# A helical minibinder against an Hsp20/alpha crystallin protein

The surface covered by the binder had two parts: a helical stretch with exposed hydrophobic side chains flanked by charges, and a more polar patch of loops and strands. It belonged to an Hsp20/alpha crystallin family protein from the Bacteroidota/Chlorobiota group, and the 63-residue binder met it with two helices.

Target sequence: MYFYSNANSGNRSRGGDIFREIETITKEVAGKLKDYFEHVDAPAAVSHLQKQFRPAIDVTQDENNIYVRAEIPGVAKEDINVTMKGNGKIEISGVKTNVIPDTETVVTRGERRFGKFSRELDLPDGVDIDAENITAKFNNGVLLVTLPKSAKHSGVTINIQ

Starting binder: SIKLSPEQIAELRRQLRRLDNGRARLAARFDGFSGEEQRRAQAQRMEQSEQANIIIPILAAQQ

The predicted pose of the binder on its target:
């Protein structure tokens, strides 16, 4: 009865899967960049031309939550990763891309920093985190991660028999 | 400093446009992806951004 009457079809091979299509582009670009590396020392040249971006971060807390605020201007939320580490640390990482030039623009002053970034921060000692309810919001270039503290120790009454 | 031929410059500009378009296409669909698909899109956008961050300074230095 439950034969694959509604299953789809599996073998239609939607080669139009956006993820596969993007992966193909990325591999082709990597190949082209490799060809250019044979003629230039691109890593050294790139390092010479730009300075690494490092987001500024505050960690605060109140009775119920820990708050992590990271200043990450000009980065889309899709390019920011937040990972809760098992050793009481939180990692905020991503890649800040230079503004896409719409034509042949000339840079006359280049103070902004770009590139891959990663900040690993210790959370306050002695605080249990309710990992299931961690939230993150990104507004006006500021990432706010809210880590609720576990209510286990504050909400349990031990009855003596 | 890096010195590129006009053909190499044109090729890098073409690749940069492809990366830009790919990232935009993932962004346009992002809210409609599942959680796993969103993580995959983020990883792909990050990789493409790293490639763009290699190309853009090279092109800027050719001016």
């Amino acid at each position: 009865m439950y034969f694959y009457s509604n299953a789809n079809s599996g073998n239609r091979s939607r080669g139009g899967d956006i993820f596969r299509e993007i992966e193909t582009i990325t591999k082709e670009v990597a190949g082209k960049l490799k060809d250019y590396f044979e003629h230039v020392d691109a890593p050294a040249a790139v390092s010479h031309l730009q300075k690494q971006f490092r987001p500024a971060i505050d960690v605060t807390q109140d009775e119920n939550n820990i708050y992590v605020r990271a200043e990450i201007p000009g980065v889309a939320k899709e390019d920011i990763n937040v990972t809760m580490k098992g050793n009481g640390k939180i990692e905020i990482s991503g890649v800040k891309t230079n503004v896409i030039p719409d034509t042949e623009t000339v840079v006359t002053r280049g103070e902004r920093r770009f590139g891959k970034f990663s900040r690993e921060l210790d959370l306050p000692d002695g605080v249990d985190i309710d990992a299931e309810n961690i939230t993150a919001k990104f507004n006006n270039g500021v990432l706010l991660v809210t880590l609720p503290k576990s209510a286990k120790h504050s909400g349990v009454t031990i009855n003596i028999q | 400093s890096i010195k590129l031929s006009p053909e190499q410059i044109a090729e890098l500009r073409r690749q940069l446009r492809r990366l830009d378009n790919g990232r935009a296409r993932l962004a346009a669909r992002f809210d409609g992806f599942s959680g796993e698909e969103q993580r995959r899109a983020q990883a792909q956008r990050m990789e493409q951004s790293e490639q763009a961050n290699i190309i853009i300074p090279i092109l800027a230095a050719q001016q």

Every structure and binding outcome described here was computed, not measured. Each trial mutated the best design so far and was compared with it.

## Trial 1: E47I

E47I, in the binder's second helix, was predicted to bind much worse. Glu47 had rested against target Thr26, but with isoleucine the model could not place the binder reliably. The site may need a polar side chain, though one contact says little about why.

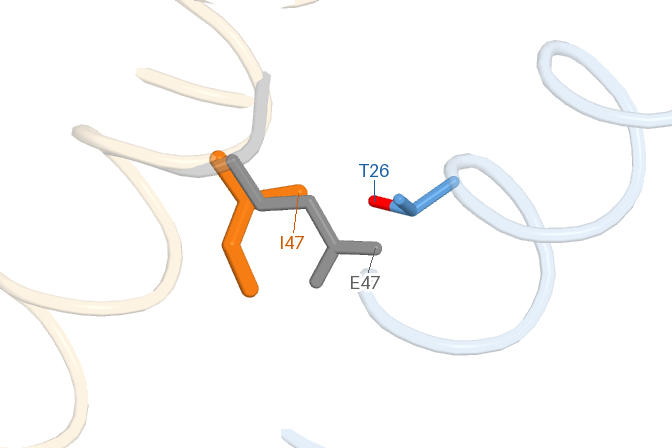
E47I laid onto the earlier pose near target Thr26, with the old side chain gray, the new one orange and target residues blue. These views use one predicted model apiece and draw its polar contacts as dashes; a bond that most other predictions lack is treated as absent in the text.

## Trial 2: R45P

R45P, also in the second helix, made binding far less likely, by the model. Arg45 had lain against target Glu78 and formed a salt bridge with Asp79. The variant gave no trustworthy complex. Proline removes the charge and disrupts helices, and either could have mattered.

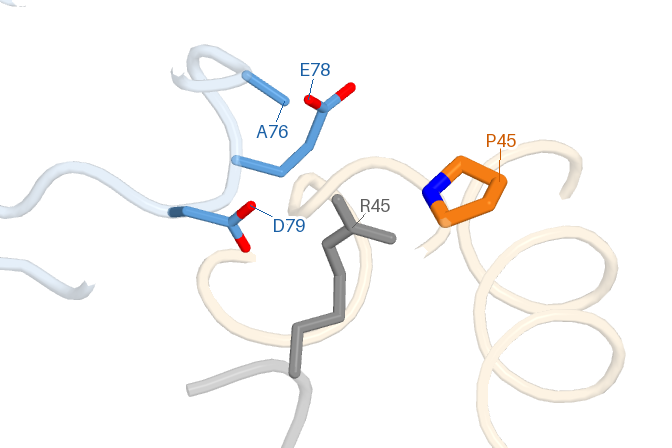
R45P laid onto the earlier pose, beside target Ala76, Glu78 and Asp79.

## Trial 3: Q51F

Q51F was expected to reduce affinity sharply. From the second helix, Gln51 had hydrogen-bonded to the backbone of target Thr26 and touched Val29 and Leu33. The variant's position was uncertain. Despite the hydrophobic neighbors, phenylalanine may have been too bulky, and its ring could not replace that bond.

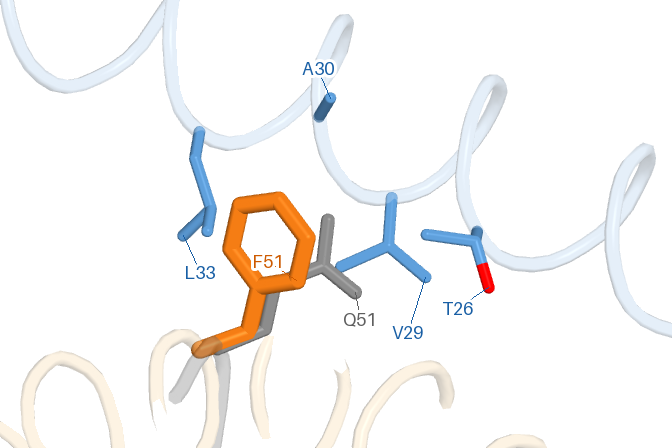
Q51F laid onto the earlier pose, among target Thr26, Val29, Ala30 and Leu33.

## Trial 4: E11D

E11D, in the first helix, was predicted to bind much better. Glu11 had contacted target Lys32 and Tyr36, forming a salt bridge with the lysine. Asp11 kept the bridge and added a hydrogen bond to Tyr36, so the shorter side chain apparently placed its carboxylate where it could serve both. This became the best design so far.

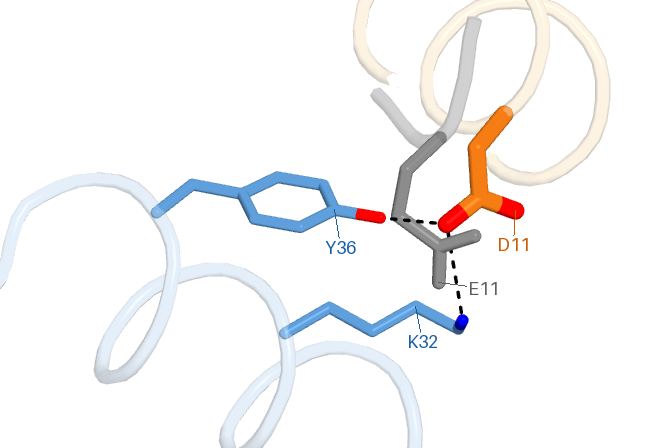
E11D with target Lys32 and Tyr36.

## Trial 5: R45M

With R45M, the design was predicted to bind far worse. The salt bridge to target Asp79 vanished and the binder shifted, leaving Met45 only grazing target Val106, Val107 and Thr108. Methionine is long and suits helices, so the missing charge seemed the likelier problem.

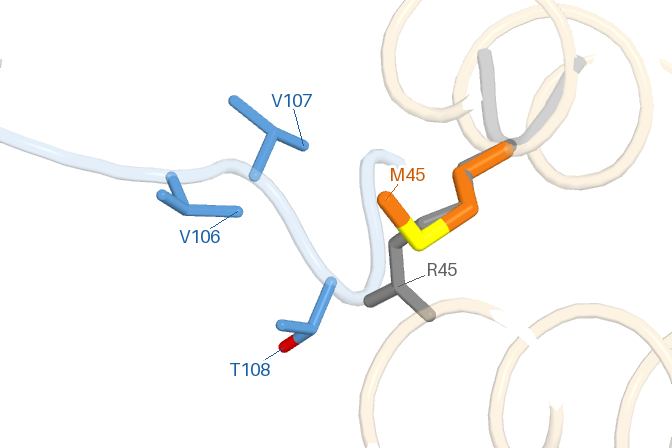
R45M near target Val106, Val107 and Thr108, with the old binder laid onto the new pose.

## Trial 6: Q42K

Q42K, in the second helix, was expected to enhance affinity. Gln42 had hydrogen-bonded to target Asn81 and the backbone of Glu78. Lys42 kept Asn81 and switched to the backbone of Ile80, and its charge may have suited this acidic loop. Elsewhere, binder Arg13 gained a hydrogen bond to the backbone of target Pro101. The best design so far now carried E11D/Q42K.

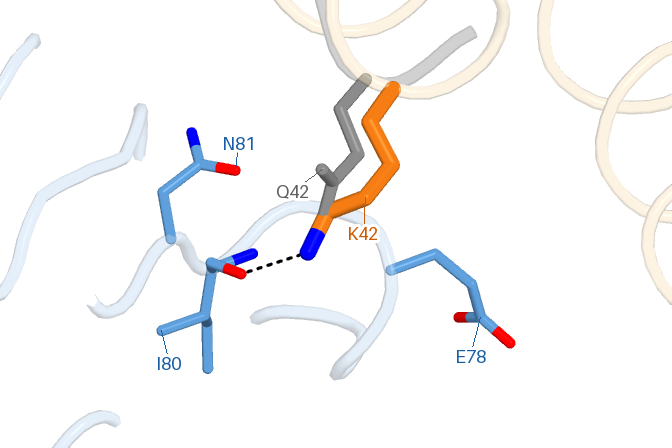
Q42K with target Glu78, Ile80 and Asn81.

## Trial 7: R45L

By the model, R45L left the design much less likely to bind, and no dependable arrangement emerged. Leucine favors helices but offers nothing to target Glu78 and Asp79, which again pointed to arginine's charge.

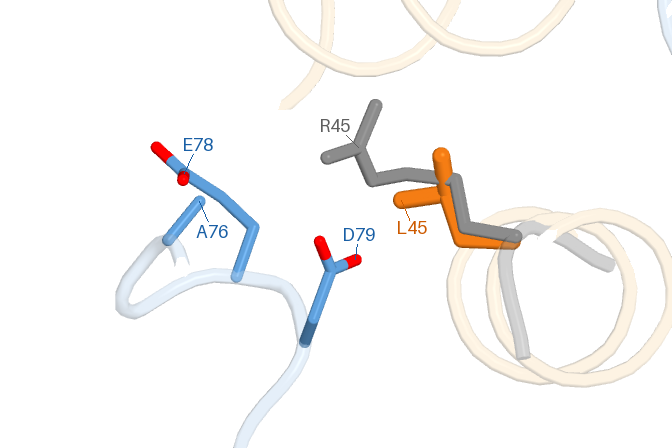
R45L laid onto the earlier pose, beside target Ala76, Glu78 and Asp79.

## Trial 8: R45N

A large drop in affinity was expected from R45N. Asn45 hydrogen-bonded to target Asp79, but the salt bridge and the Glu78 contact were gone, and binder Lys42 lost its bond to target Asn81. Polarity alone seemed insufficient: every replacement for Arg45 had lacked its charge and full reach.

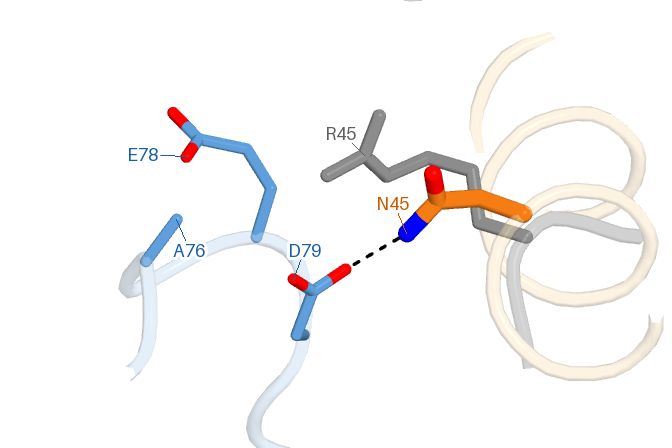
R45N beside target Ala76, Glu78 and Asp79.

## Trial 9: A41S

A41S, in the second helix, was predicted to bind worse. Ala41 had sat against target Phe19, whereas Ser41 made only marginal contact. A methyl group probably suited the aromatic ring better than a hydroxyl did.

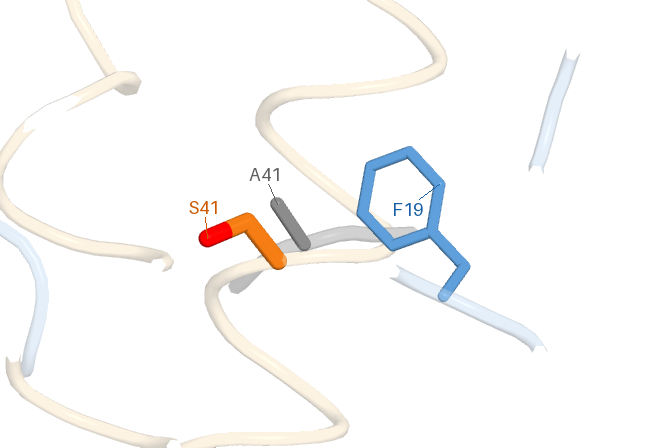
A41S next to target Phe19.

## Trial 10: L4S

L4S, in the binder's N-terminal loop, was expected to reduce affinity greatly. Leu4 had only brushed target Phe37. Ser4 gained a hydrogen bond to target Tyr36, but binder Asp11 lost its own, and binder Ile2 left target Phe37 and Val40. Leucine may have mattered by holding its neighbors in position.

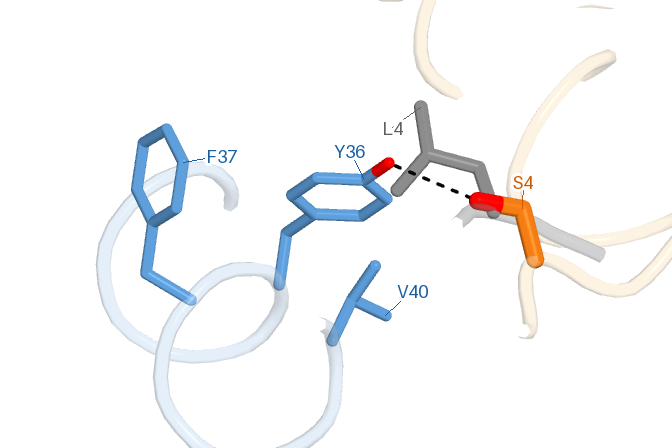
L4S with target Tyr36, Phe37 and Val40.

## Trial 11: E37M

The model judged E37M far less likely to bind. Glu37, in the second helix, had touched target Phe19, and with methionine the binder's placement became doubtful. The contacts did not explain why a hydrophobic residue fared so poorly beside a ring.

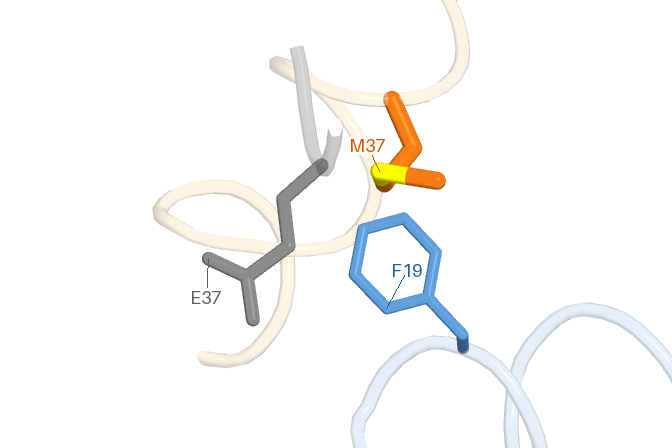
E37M laid onto the earlier pose, next to target Phe19.

## Trial 12: E50V

E50V was predicted to bind much worse. Glu50, in the second helix, had formed a salt bridge with target Lys116, and the variant yielded no convincing complex. Valine cannot pair with lysine and is a poorer helix former, so both changes may have contributed.

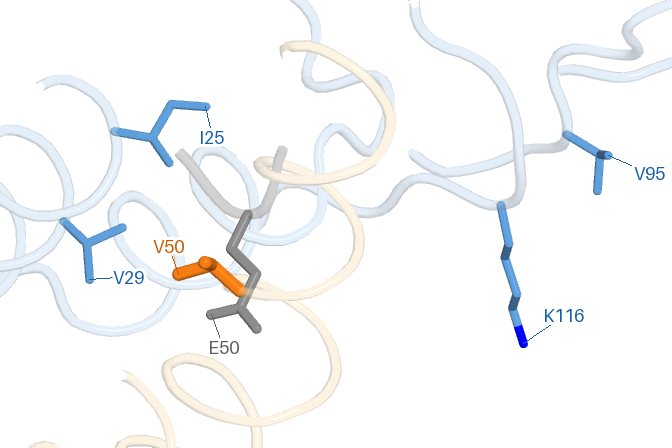
E50V with target Ile25, Val29, Val95 and Lys116.

## Trial 13: Q8H

Q8H, in the first helix, was expected to lower affinity substantially. His8 touched target Tyr36 just as Gln8 had, so the local contact did not account for the result. Farther away, binder Arg13 lost its hydrogen bond to target Pro101, and binder Ile56 also left that proline.

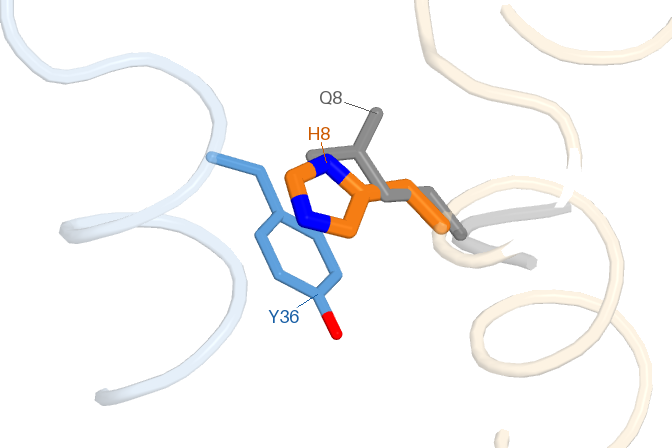
Q8H next to target Tyr36.

## Trial 14: Q8F

The Q8F variant was predicted to bind far worse. Phe8 also lay against target Tyr36, but binder Asp11 lost its contact and hydrogen bond with the tyrosine. Taken with histidine, this suggested that a rigid ring fitted here less well than flexible glutamine.

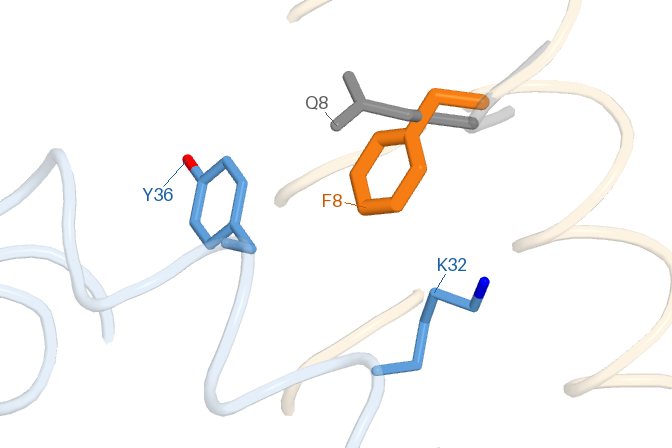
Q8F with target Lys32 and Tyr36.

## Trial 15: Q15L

Q15L, in the first helix, left predicted affinity about the same. Leu15 kept Gln15's contacts with target Val29 and Lys32 and added Glu28. The position seemed to work through shape, without needing an amide. The mutation was not carried forward.

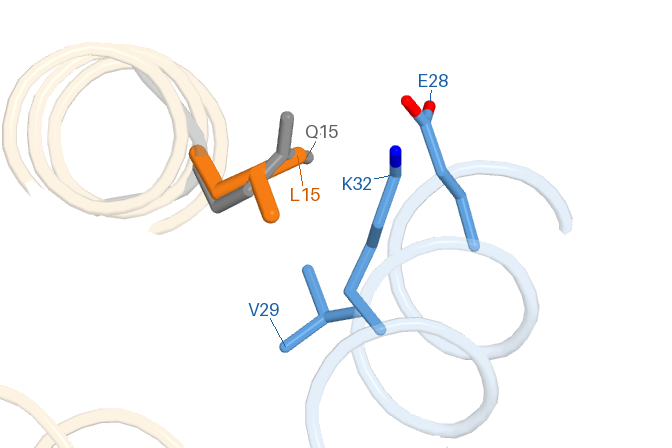
Q15L with target Glu28, Val29 and Lys32.

## Trial 16: D11F

Binding became much less likely with D11F, by the model. Phe11 still touched target Lys32 and Tyr36, but made neither Asp11's salt bridge nor its hydrogen bond. Filling the space was apparently no substitute for a well-placed carboxylate.

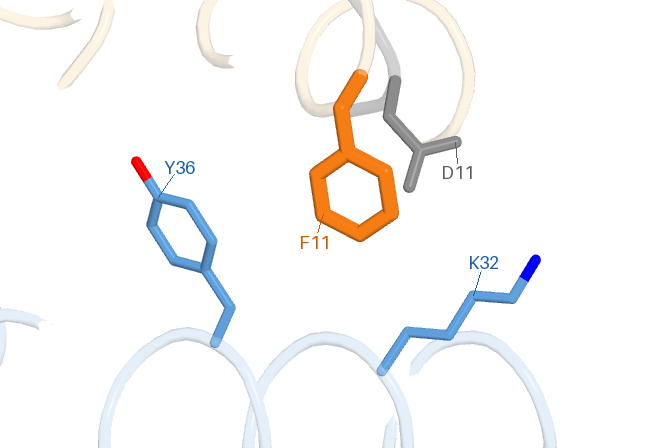
D11F with target Lys32 and Tyr36.

## Trial 17: I56L

I56L, late in the second helix, was expected to reduce affinity. Ile56 had met target Asn98 and Pro101, while Leu56 met Ile100 and Pro101. Binder Arg13 also lost its bond to the Pro101 backbone. Moving the side chain's branch point may have altered the fit against this loop.

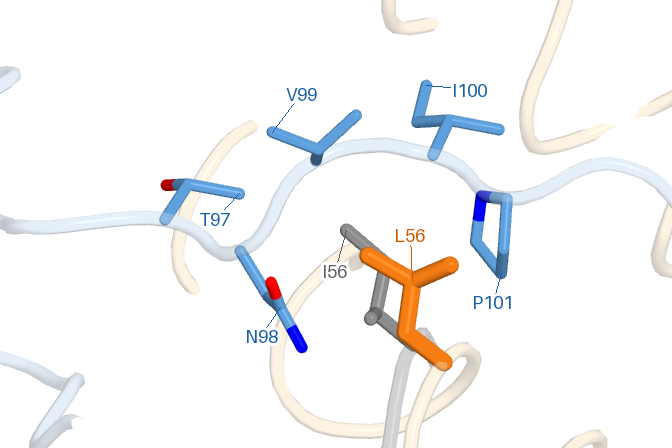
I56L beside the target loop from Thr97 to Pro101.

## Trial 18: I55D

I55D was predicted to bind far worse. Ile55, in the second helix, had nestled against target Leu33, and with aspartate the model found no credible placement. Putting a charge against a hydrophobic side chain was the probable cost.

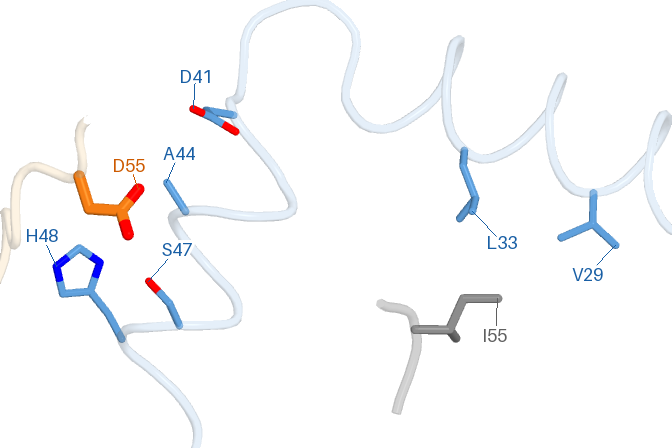
I55D laid onto the earlier pose, with target Val29, Leu33, Asp41, Ala44, Ser47 and His48.

## Trial 19: K42N

The model rated K42N less likely to bind. Asn42 kept the hydrogen bond to target Asn81 but lost the one to the Ile80 backbone, and binder Glu50 lost its salt bridge with target Lys116. Lysine's length and charge probably explained its advantage over both asparagine and glutamine.

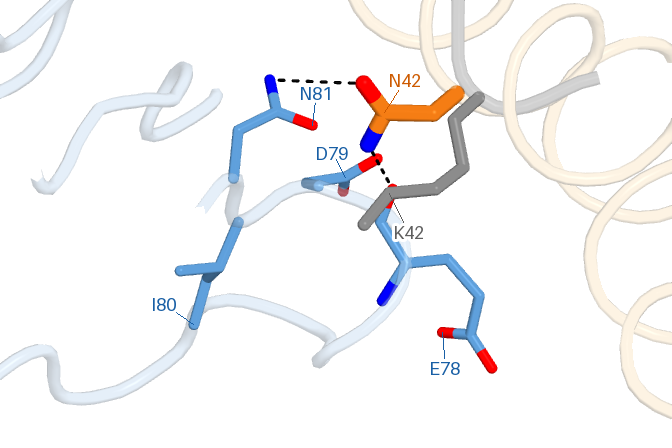
K42N with target Glu78, Asp79, Ile80 and Asn81.

## The final design

The best design overall carried E11D/Q42K. It was predicted to bind much better than the starting design, and its interface was modelled with confidence.

Final binder: SIKLSPEQIADLRRQLRRLDNGRARLAARFDGFSGEEQRRAKAQRMEQSEQANIIIPILAAQQ

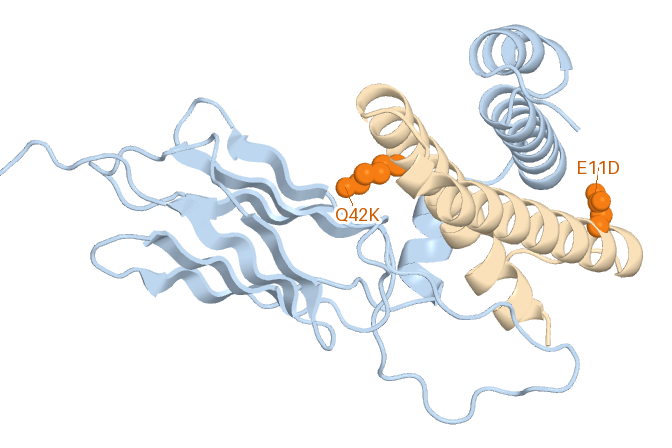
The final complex, with the target pale blue, the binder pale orange and the side chains changed by E11D/Q42K as orange spheres.

## What this target wants from a binder

The predictions favored charges matched to the target in both sign and reach. On the binder, that meant a short acid at position 11 for target Lys32 and Tyr36, arginine at 45 for Glu78 and Asp79, glutamate at 50 for Lys116, and lysine at 42 for Asn81 and the Ile80 backbone.

They also favored keeping close nonpolar fits: binder Ala41 against target Phe19, Ile55 against Leu33, and Ile56 against the loop around Pro101, with binder Leu4 apparently supporting the N-terminal contacts. Glutamine was preferred at binder positions 8 and 51, and glutamate at 37 and 47, while position 15 accepted glutamine or leucine.

The changes to avoid, by the model, were neutralizing the salt bridges, putting rings at binder positions 8, 11 or 51, and adding polar groups at the nonpolar sites. Although the target's helix looked hydrophobic, no swap of a polar binder residue for a hydrophobic one improved predicted binding.